# Designing an antibody against an archaeal SUI1 homolog

Target, a protein translation factor SUI1 homolog from Candidatus Lokiarchaeota archaeon: MSICPKCSLPKELCVCGDIEQEESQIKIRVVKRKYGRVVTLIEGLETGVMKDIVNKLKTKCACGGTNKKDHLELQGDHRHVAKDFLIHTGYSEDKILVQ

Starting antibody Fv: VH: QVQLQQSGAELVKPGASVKLSCKASGYTFTRYYMYWVKQRPGQGLEWIGEIYPGNDDTNFNEKFKSKATLTVDKSSSTAYMQLSSLTSEDSAVYYCTRRGLRIYWGQGTLVTVSA VL: DIQMTQSPASLSVSVGETVTITCRASENIEDFLAWYQQKQGKSPQLLVYAADSLNDGVPSRFSGSGSGTQYSLKINSLQSEDFGSYYCQHKYDDPLTFGGGTKLEIK

Predicted starting complex, target first:
Amino acid sequence: MSICPKCSLPKELCVCGDIEQEESQIKIRVVKRKYGRVVTLIEGLETGVMKDIVNKLKTKCACGGTNKKDHLELQGDHRHVAKDFLIHTGYSEDKILVQ
Amino acid sequence: QVQLQQSGAELVKPGASVKLSCKASGYTFTRYYMYWVKQRPGQGLEWIGEIYPGNDDTNFNEKFKSKATLTVDKSSSTAYMQLSSLTSEDSAVYYCTRRGLRIYWGQGTLVTVSA
Amino acid sequence: DIQMTQSPASLSVSVGETVTITCRASENIEDFLAWYQQKQGKSPQLLVYAADSLNDGVPSRFSGSGSGTQYSLKINSLQSEDFGSYYCQHKYDDPLTFGGGTKLEIK
Repeated sequence: MSICPKCSLPKELCVCGDIEQEESQIKIRVVKRKYGRVVTLIEGLETGVMKDIVNKLKTKCACGGTNKKDHLELQGDHRHVAKDFLIHTGYSEDKILVQ
Repeated sequence: QVQLQQSGAELVKPGASVKLSCKASGYTFTRYYMYWVKQRPGQGLEWIGEIYPGNDDTNFNEKFKSKATLTVDKSSSTAYMQLSSLTSEDSAVYYCTRRGLRIYWGQGTLVTVSA
Repeated sequence: DIQMTQSPASLSVSVGETVTITCRASENIEDFLAWYQQKQGKSPQLLVYAADSLNDGVPSRFSGSGSGTQYSLKINSLQSEDFGSYYCQHKYDDPLTFGGGTKLEIK
């Protein structure tokens, strides 16, 4: 799988030459679920890239996770790792809100 | 800049069908769900259903499952909603909307069903 | 389906007043909630996403708050351009249902 050198996404998911990024705000937050479980939510990513990103984050965090239509979920509190991962991937730090 | 440009107003007879269009620009059309919303005059908003242009996956509010058909044309970045077996209850403004963290709306298309 | 109960249905107020509109979800929606403003004859416009995040260009007199099943939109120091209808919407699970709306009118 080739990676776009500009945005660091797989080339089949890359949009760098087509449009400016319109969904500039990414929100990373935690919620408490049943049985005391903590889940990290990542909102604001394009639906088309979420499966690839969640798979990479699951490996990096050594945790479970899944993608939904509007957000990603990671088991546990991985807000710091997720923010750093997204910055390394090419997302602008000033567009990532951690709560 | 995300823009959703909807087709013009429709005046149709009961029992007919109508096909509404929504042309998208300013984002990658195949990477976001698009959903449709109904608003009858002076009333609230109802979510109809959605389509993912990347693979044509659809999901409907059960209320509208037999009323609405959603399609896309990827080459023109245009989404379509067909409404069938029209009645006066279908007279409304219909909006297309790009789903995401932030939600963008088209300007709406007025459909009037009149004998 | 998740029901959104929005109140009040209408409100008659003067410029300069502070207004609070509430939405109650029938189940926990985990802050997956948006607020919209709709002016007469126009499409809805996003004010707040993710319960408390202000959309670009929205004046700071608007604020969203709440969690779980209870959410609020507050408008401080109401301006003449703020009159219109307001709607909440959950984005927790399909169908993405709306509150019944609040019509904000000049007293």

The site is rich in charge, spanning the target's strand residues Arg29 and Arg33, loop residues Glu46, Lys69 and Asp70, and helical Thr47. Numbering is sequential along each chain. All structures and binding effects here are computed, not measured. Each design alters the template, the best design so far.

## Design 1

Light-chain Glu30 pairs with target Arg33, and Phe32 rests on target Leu41, Glu43 and His71. What follows from swapping glutamate 30 to threonine and phenylalanine 32 to tyrosine?

Prediction: The pair is predicted to be strongly deleterious, leaving no reliable pose. Losing the salt bridge may matter, though the added hydroxyl could contribute.

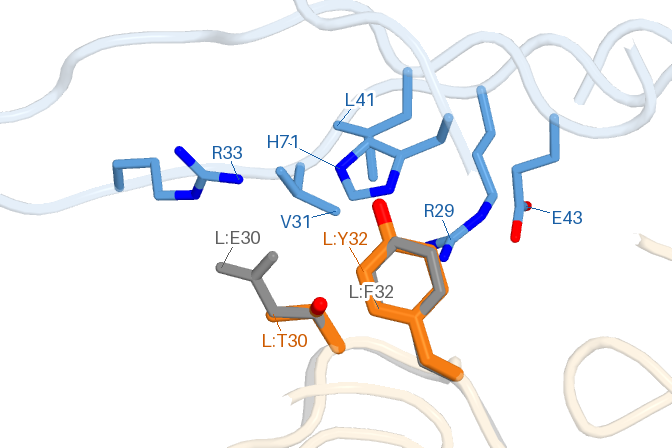
Light-chain positions 30 and 32 near target Arg33 and His71, with old side chains gray, new ones orange and target residues blue. Dashes in these pictures mark polar contacts in a single prediction; the discussion ignores those that don't recur across predictions.

## Design 2

Heavy-chain Gly100 grazes target Asp70, while light-chain Asp31 pairs with target Arg29. How do glycine 100 to proline and aspartate 31 to tyrosine fare?

Prediction: They are predicted to diminish binding sharply, and no convincing complex forms. Either a stiffened loop or the missing charge could be responsible.

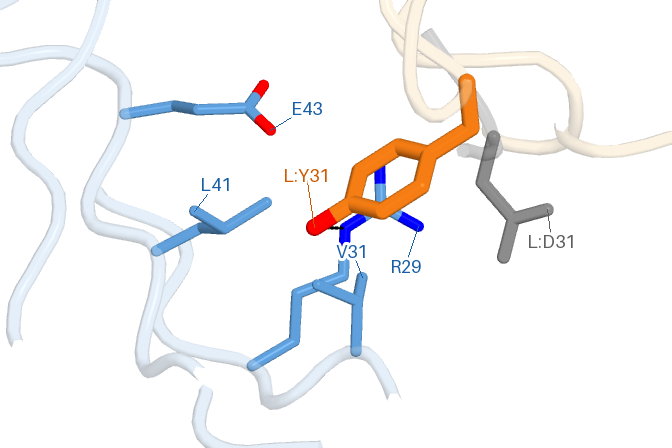
Light-chain aspartate 31 to tyrosine, with target Arg29 and Leu41.

## Design 3

Heavy-chain Arg31 binds target Glu46 and the Cys14 backbone; heavy-chain Arg98 pairs with target Glu23. What about arginine 31 to lysine with arginine 98 to serine?

Prediction: A very harmful effect is predicted, with the pose uncertain. Lysine offers fewer hydrogen-bond donors and serine has no charge, so both anchors may weaken.

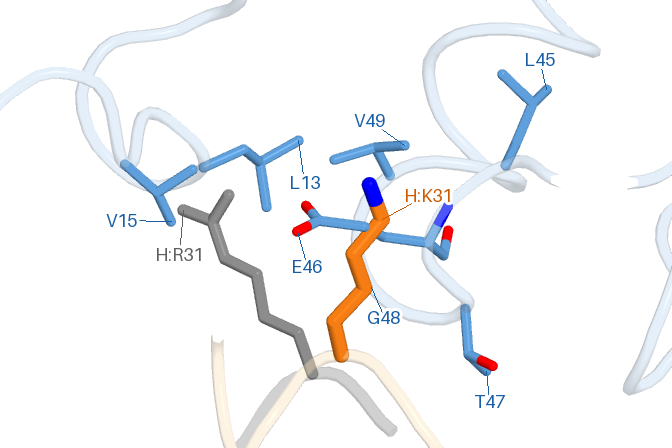
Heavy-chain arginine 31 to lysine, with target Val15 and Glu46.

## Design 4

Heavy-chain Tyr32 lies against target Glu46, and light-chain Asp31 and Asp94 pair with target Arg29 and Lys69, respectively. What comes of tyrosine 32 to phenylalanine, aspartate 31 to leucine and aspartate 94 to glutamate?

Prediction: The set is predicted to be deleterious and yields no dependable pose. Asp31's charge is again removed, a possible but unisolated cause.

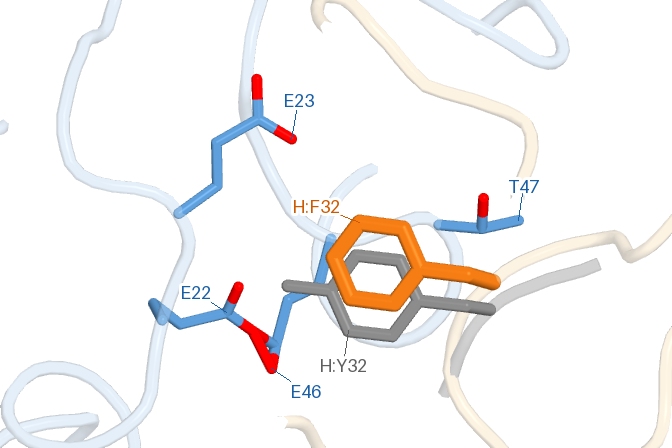
Heavy-chain tyrosine 32 to phenylalanine, with target Glu46 and Thr47.

## Design 5

Light-chain Tyr49, in the framework, leans on target Gln25. What does tyrosine 49 to leucine do?

Prediction: This swap is predicted to be harmful, with no well-defined complex. The broad ring may support Gln25 or neighboring antibody loops better than leucine can.

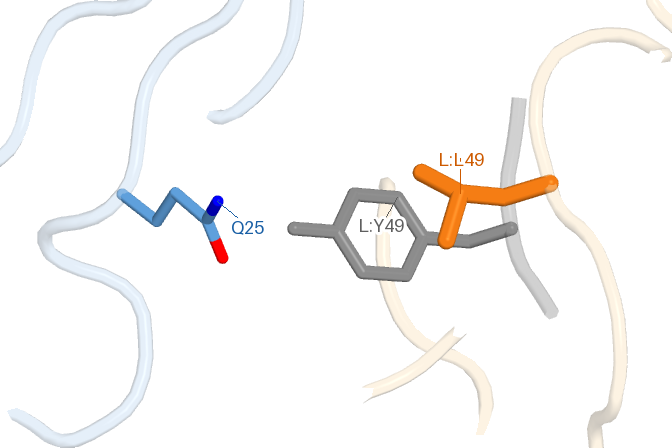
Light-chain tyrosine 49 to leucine, with target Gln25.

## Design 6

Heavy-chain Tyr52, in CDR-H2, sits against target Thr47. What does tyrosine 52 to leucine do?

Prediction: It is predicted to boost binding greatly, and this design becomes the template. Leu52 meets target Gly48, while heavy-chain Tyr33 and Arg99 gain backbone hydrogen bonds to Thr47. The smaller side chain probably lets the helix settle closer, outweighing losses such as the salt bridge from light-chain Asp52 to target Lys27.

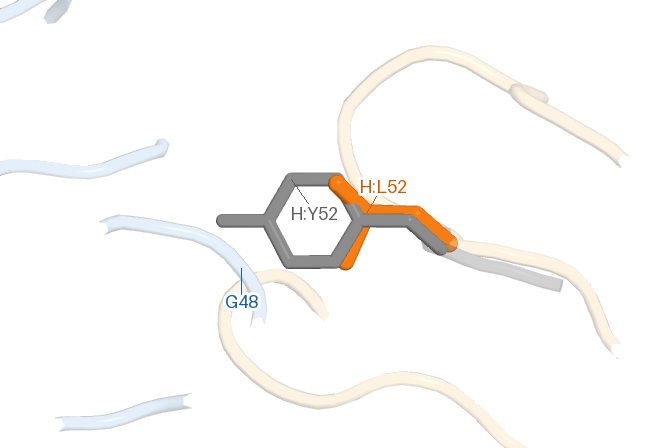
Heavy-chain tyrosine 52 to leucine, with target Gly48.

## Design 7

Heavy-chain Arg31 now hydrogen-bonds to the backbone of target Leu13 and Cys14 and touches Val15, Glu46 and Val49. How does arginine 31 to tyrosine fare?

Prediction: Alone, it is predicted to be severely deleterious, and the pose becomes unreliable. A rigid, neutral ring probably cannot reproduce arginine's reach and multiple donors.

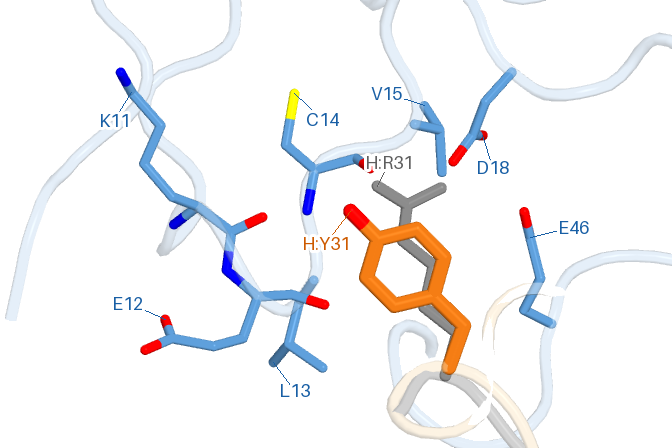
Heavy-chain arginine 31 to tyrosine, with target Leu13, Cys14 and Glu46.

## Design 8

Heavy-chain Tyr33 contacts target Thr47, Gly48 and Lys69. Light-chain Phe32 covers target Leu41, Glu43 and His71, and light-chain Ala50 skims target Lys27. What follows from tyrosine 33 to arginine, phenylalanine 32 to leucine and alanine 50 to proline?

Prediction: Binding is predicted to diminish greatly, without a credible pose. Arginine might repel Lys69, or proline might distort CDR-L2.

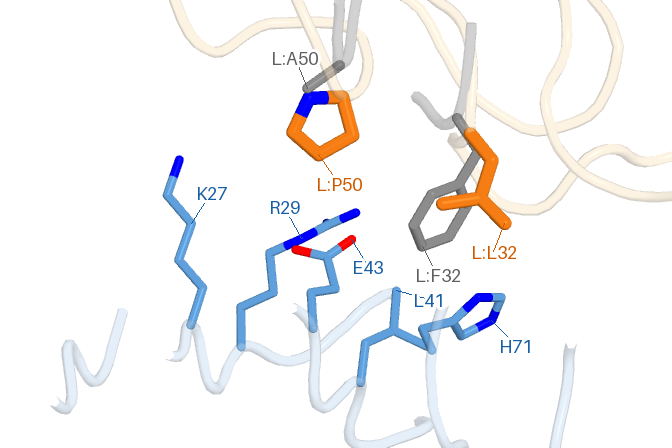
Light-chain phenylalanine 32 to leucine and alanine 50 to proline, with target Lys27 and His71.

## Design 9

Light-chain Tyr92, in CDR-L3, rests on target His71. What about tyrosine 92 to arginine?

Prediction: The swap is predicted to be highly harmful, giving no trustworthy complex. It removes a ring and adds positive charge near target Arg33 and Lys68, probably a poor match.

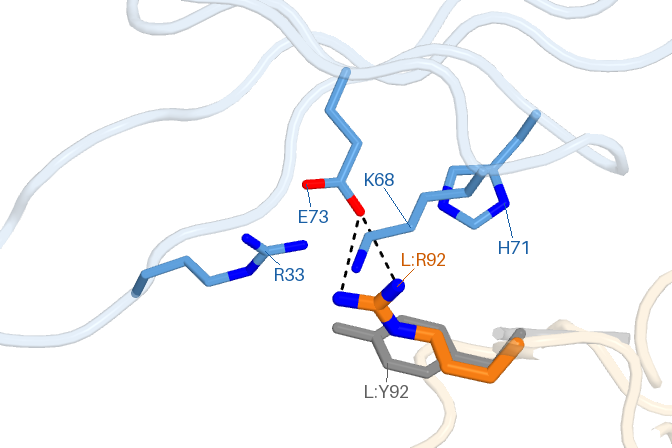
Light-chain tyrosine 92 to arginine, with target Arg33, Lys68 and His71.

## Design 10

Heavy-chain Leu101 touches target Glu43 and Gly44. Light-chain Ser53 hydrogen-bonds to target Lys27, and light-chain Lys91 lies against target Asp70. What comes of leucine 101 to isoleucine, serine 53 to asparagine and lysine 91 to serine?

Prediction: The trio is predicted to be beneficial, and all three enter the template. Ile101 contacts Glu23 and Gly44, Asn53 only brushes Lys27, and Ser91 hydrogen-bonds to Asp70. A compact donor may suit that loop, although no swap can claim the gain alone.

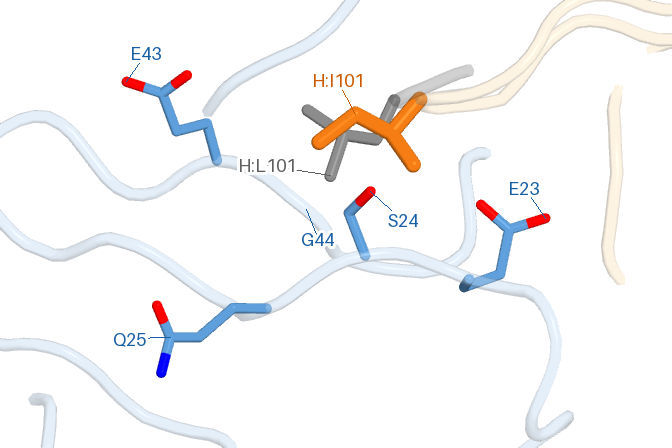
Heavy-chain leucine 101 to isoleucine, with target Glu23, Glu43 and Gly44.

## Design 11

Heavy-chain Ile101 meets target Glu23 and Gly44; light-chain Phe32 meets target Glu43, Asp70 and His71. How do isoleucine 101 to phenylalanine and phenylalanine 32 to leucine fare?

Prediction: Together they are predicted to be neutral, so the template stays. Phe101 reaches target Ser24, Gln25 and Gly44, and Leu32 touches target Lys68 and His71. Both positions seem to tolerate another hydrophobic shape, making Leu32 a less likely culprit in design 8.

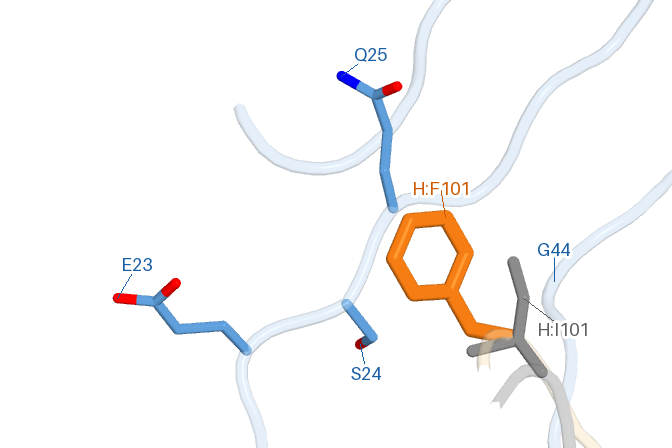
Heavy-chain isoleucine 101 to phenylalanine, with target Ser24, Gln25 and Gly44.

## Design 12

Light-chain Asp93 forms a salt bridge with target Lys68. What does aspartate 93 to tyrosine do?

Prediction: A strongly deleterious effect is predicted, with no settled pose. Tyrosine adds bulk and cannot balance the lysine's charge, suggesting that this position needs an acid.

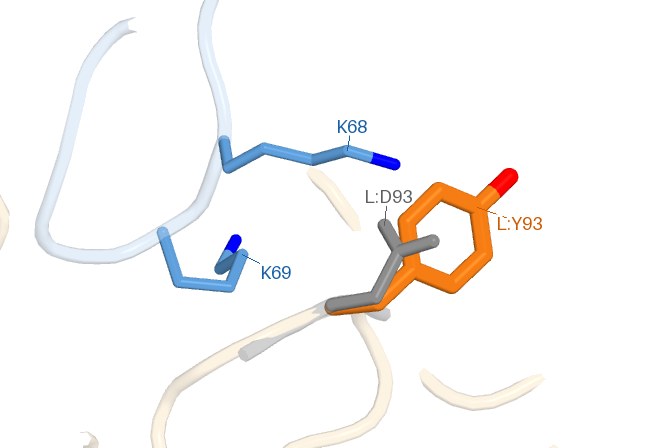
Light-chain aspartate 93 to tyrosine, with target Lys68 and Lys69.

## Design 13

Light-chain Tyr92 now hydrogen-bonds to target Arg33 and Glu73, and light-chain Asp94 pairs with target Lys69. What follows from tyrosine 92 to phenylalanine and aspartate 94 to serine?

Prediction: They are predicted to diminish binding markedly. The antibody docks differently, with Phe92 on target His88 and Ser94 lacking a lasting partner. The hydroxyl, the charge or both probably help fix the orientation.

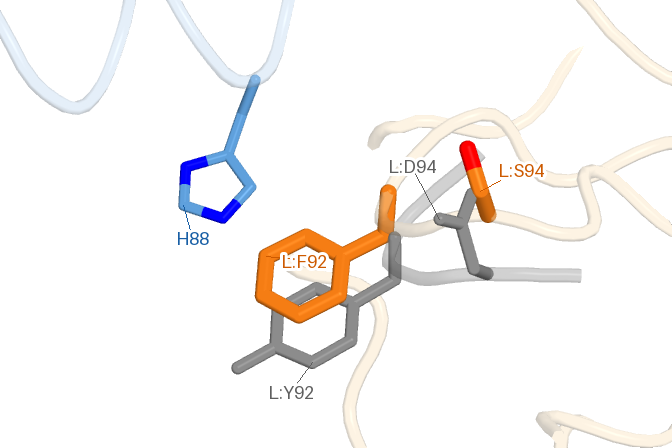
Light-chain tyrosine 92 to phenylalanine and aspartate 94 to serine, with target His88.

## Design 14

Heavy-chain Leu52 rests on target Gly48, and heavy-chain Gly54 grazes target Glu12. What about leucine 52 to isoleucine with glycine 54 to threonine?

Prediction: The combination is predicted to be very harmful, and no reliable pose emerges. Both new side chains branch near the backbone, which may distort CDR-H2.

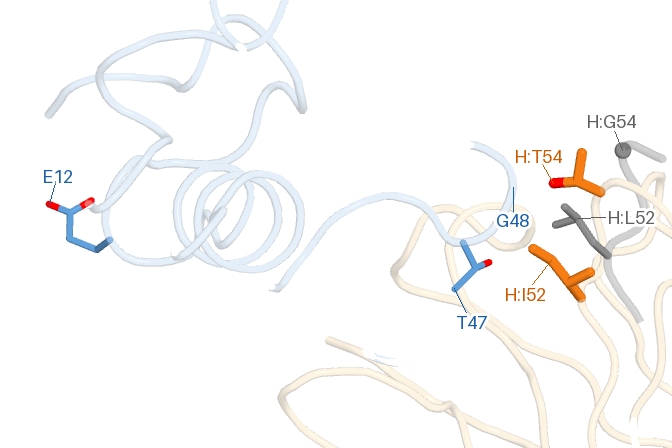
Heavy-chain leucine 52 to isoleucine and glycine 54 to threonine, with target Glu12 and Gly48.

## Design 15

Neither heavy-chain Ile103 nor light-chain Asp52 consistently touches the target. What comes of isoleucine 103 to lysine and aspartate 52 to asparagine?

Prediction: The swaps are predicted to be helpful, and both join the template. Lys103 forms a salt bridge with target Asp70, while Asn52 stays out of contact. The new charge pair is the likelier explanation, though it is not tested separately.

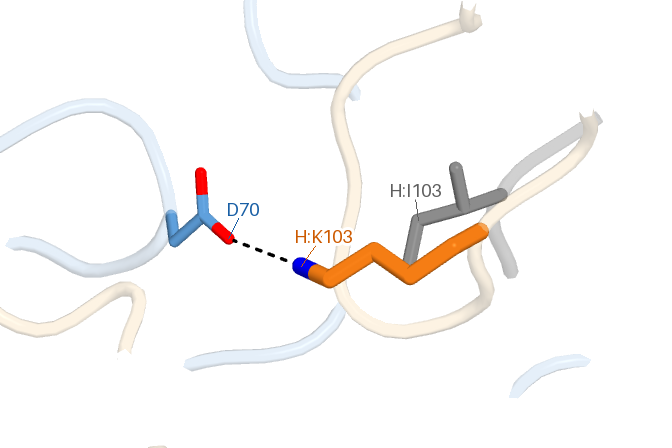
Heavy-chain isoleucine 103 to lysine, with target Asp70.

## Design 16

Heavy-chain Gly54 lies near target Glu12. Heavy-chain Arg99 touches target Thr47 and Lys69 and pairs with Asp70. How do glycine 54 to tyrosine and arginine 99 to lysine fare?

Prediction: This pair is predicted to be deleterious. Tyr54 gains contacts with target Pro10, Glu12 and Leu13, but Lys99 lacks the Asp70 salt bridge, a loss that may outweigh the added packing.

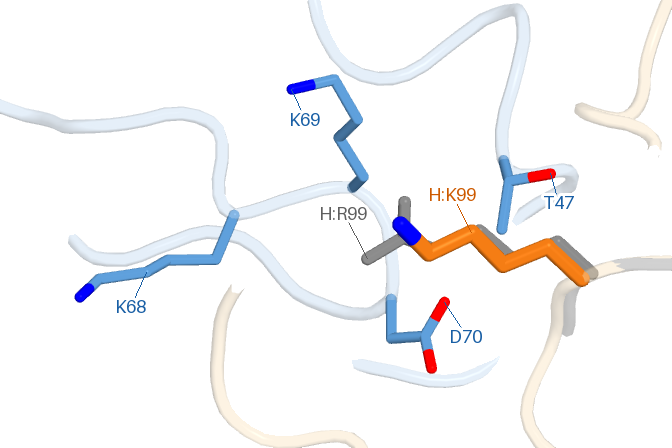
Heavy-chain arginine 99 to lysine, with target Thr47, Lys69 and Asp70.

## What this target wants

Design 15, combining the swaps of designs 6, 10 and 15, is the best overall and is predicted to bind far better than the start.

Final sequence: VH: QVQLQQSGAELVKPGASVKLSCKASGYTFTRYYMYWVKQRPGQGLEWIGEILPGNDDTNFNEKFKSKATLTVDKSSSTAYMQLSSLTSEDSAVYYCTRRGIRKYWGQGTLVTVSA VL: DIQMTQSPASLSVSVGETVTITCRASENIEDFLAWYQQKQGKSPQLLVYAANNLNDGVPSRFSGSGSGTQYSLKINSLQSEDFGSYYCQHSYDDPLTFGGGTKLEIK

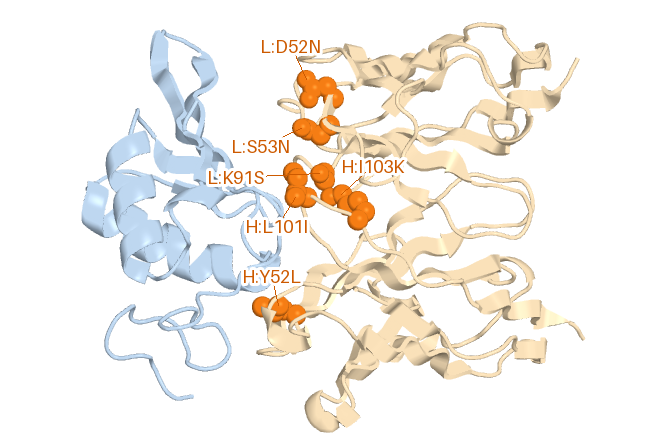
The final complex, target pale blue and antibody pale orange, with side chains that differ from the start as orange spheres.

The predictions favor positive heavy-chain side chains facing the target's acids: Arg31 at Asp18, Glu46 and the Cys14 backbone, Arg98 at Glu22, and Arg99 and Lys103 at Asp70, which also accepts a hydrogen bond from light-chain Ser91. Acids suit the target's basic residues, with light-chain Glu30 at Arg33, light-chain Asp93 at Lys68, and light-chain Asp94 and heavy-chain Glu50 at Lys69.

Leucine is preferred to tyrosine at heavy-chain 52, beside target Gly48, while tyrosine suits light-chain 49 and 92. Heavy-chain 101 and light-chain 32 appear to allow some hydrophobic variety.

The single swaps argue against replacing heavy-chain Arg31 or light-chain Asp93 with a ring, or putting positive charge at light-chain 92. Prolines in the binding loops and branching near the CDR-H2 backbone also look unfavorable, though that evidence comes only from combined swaps.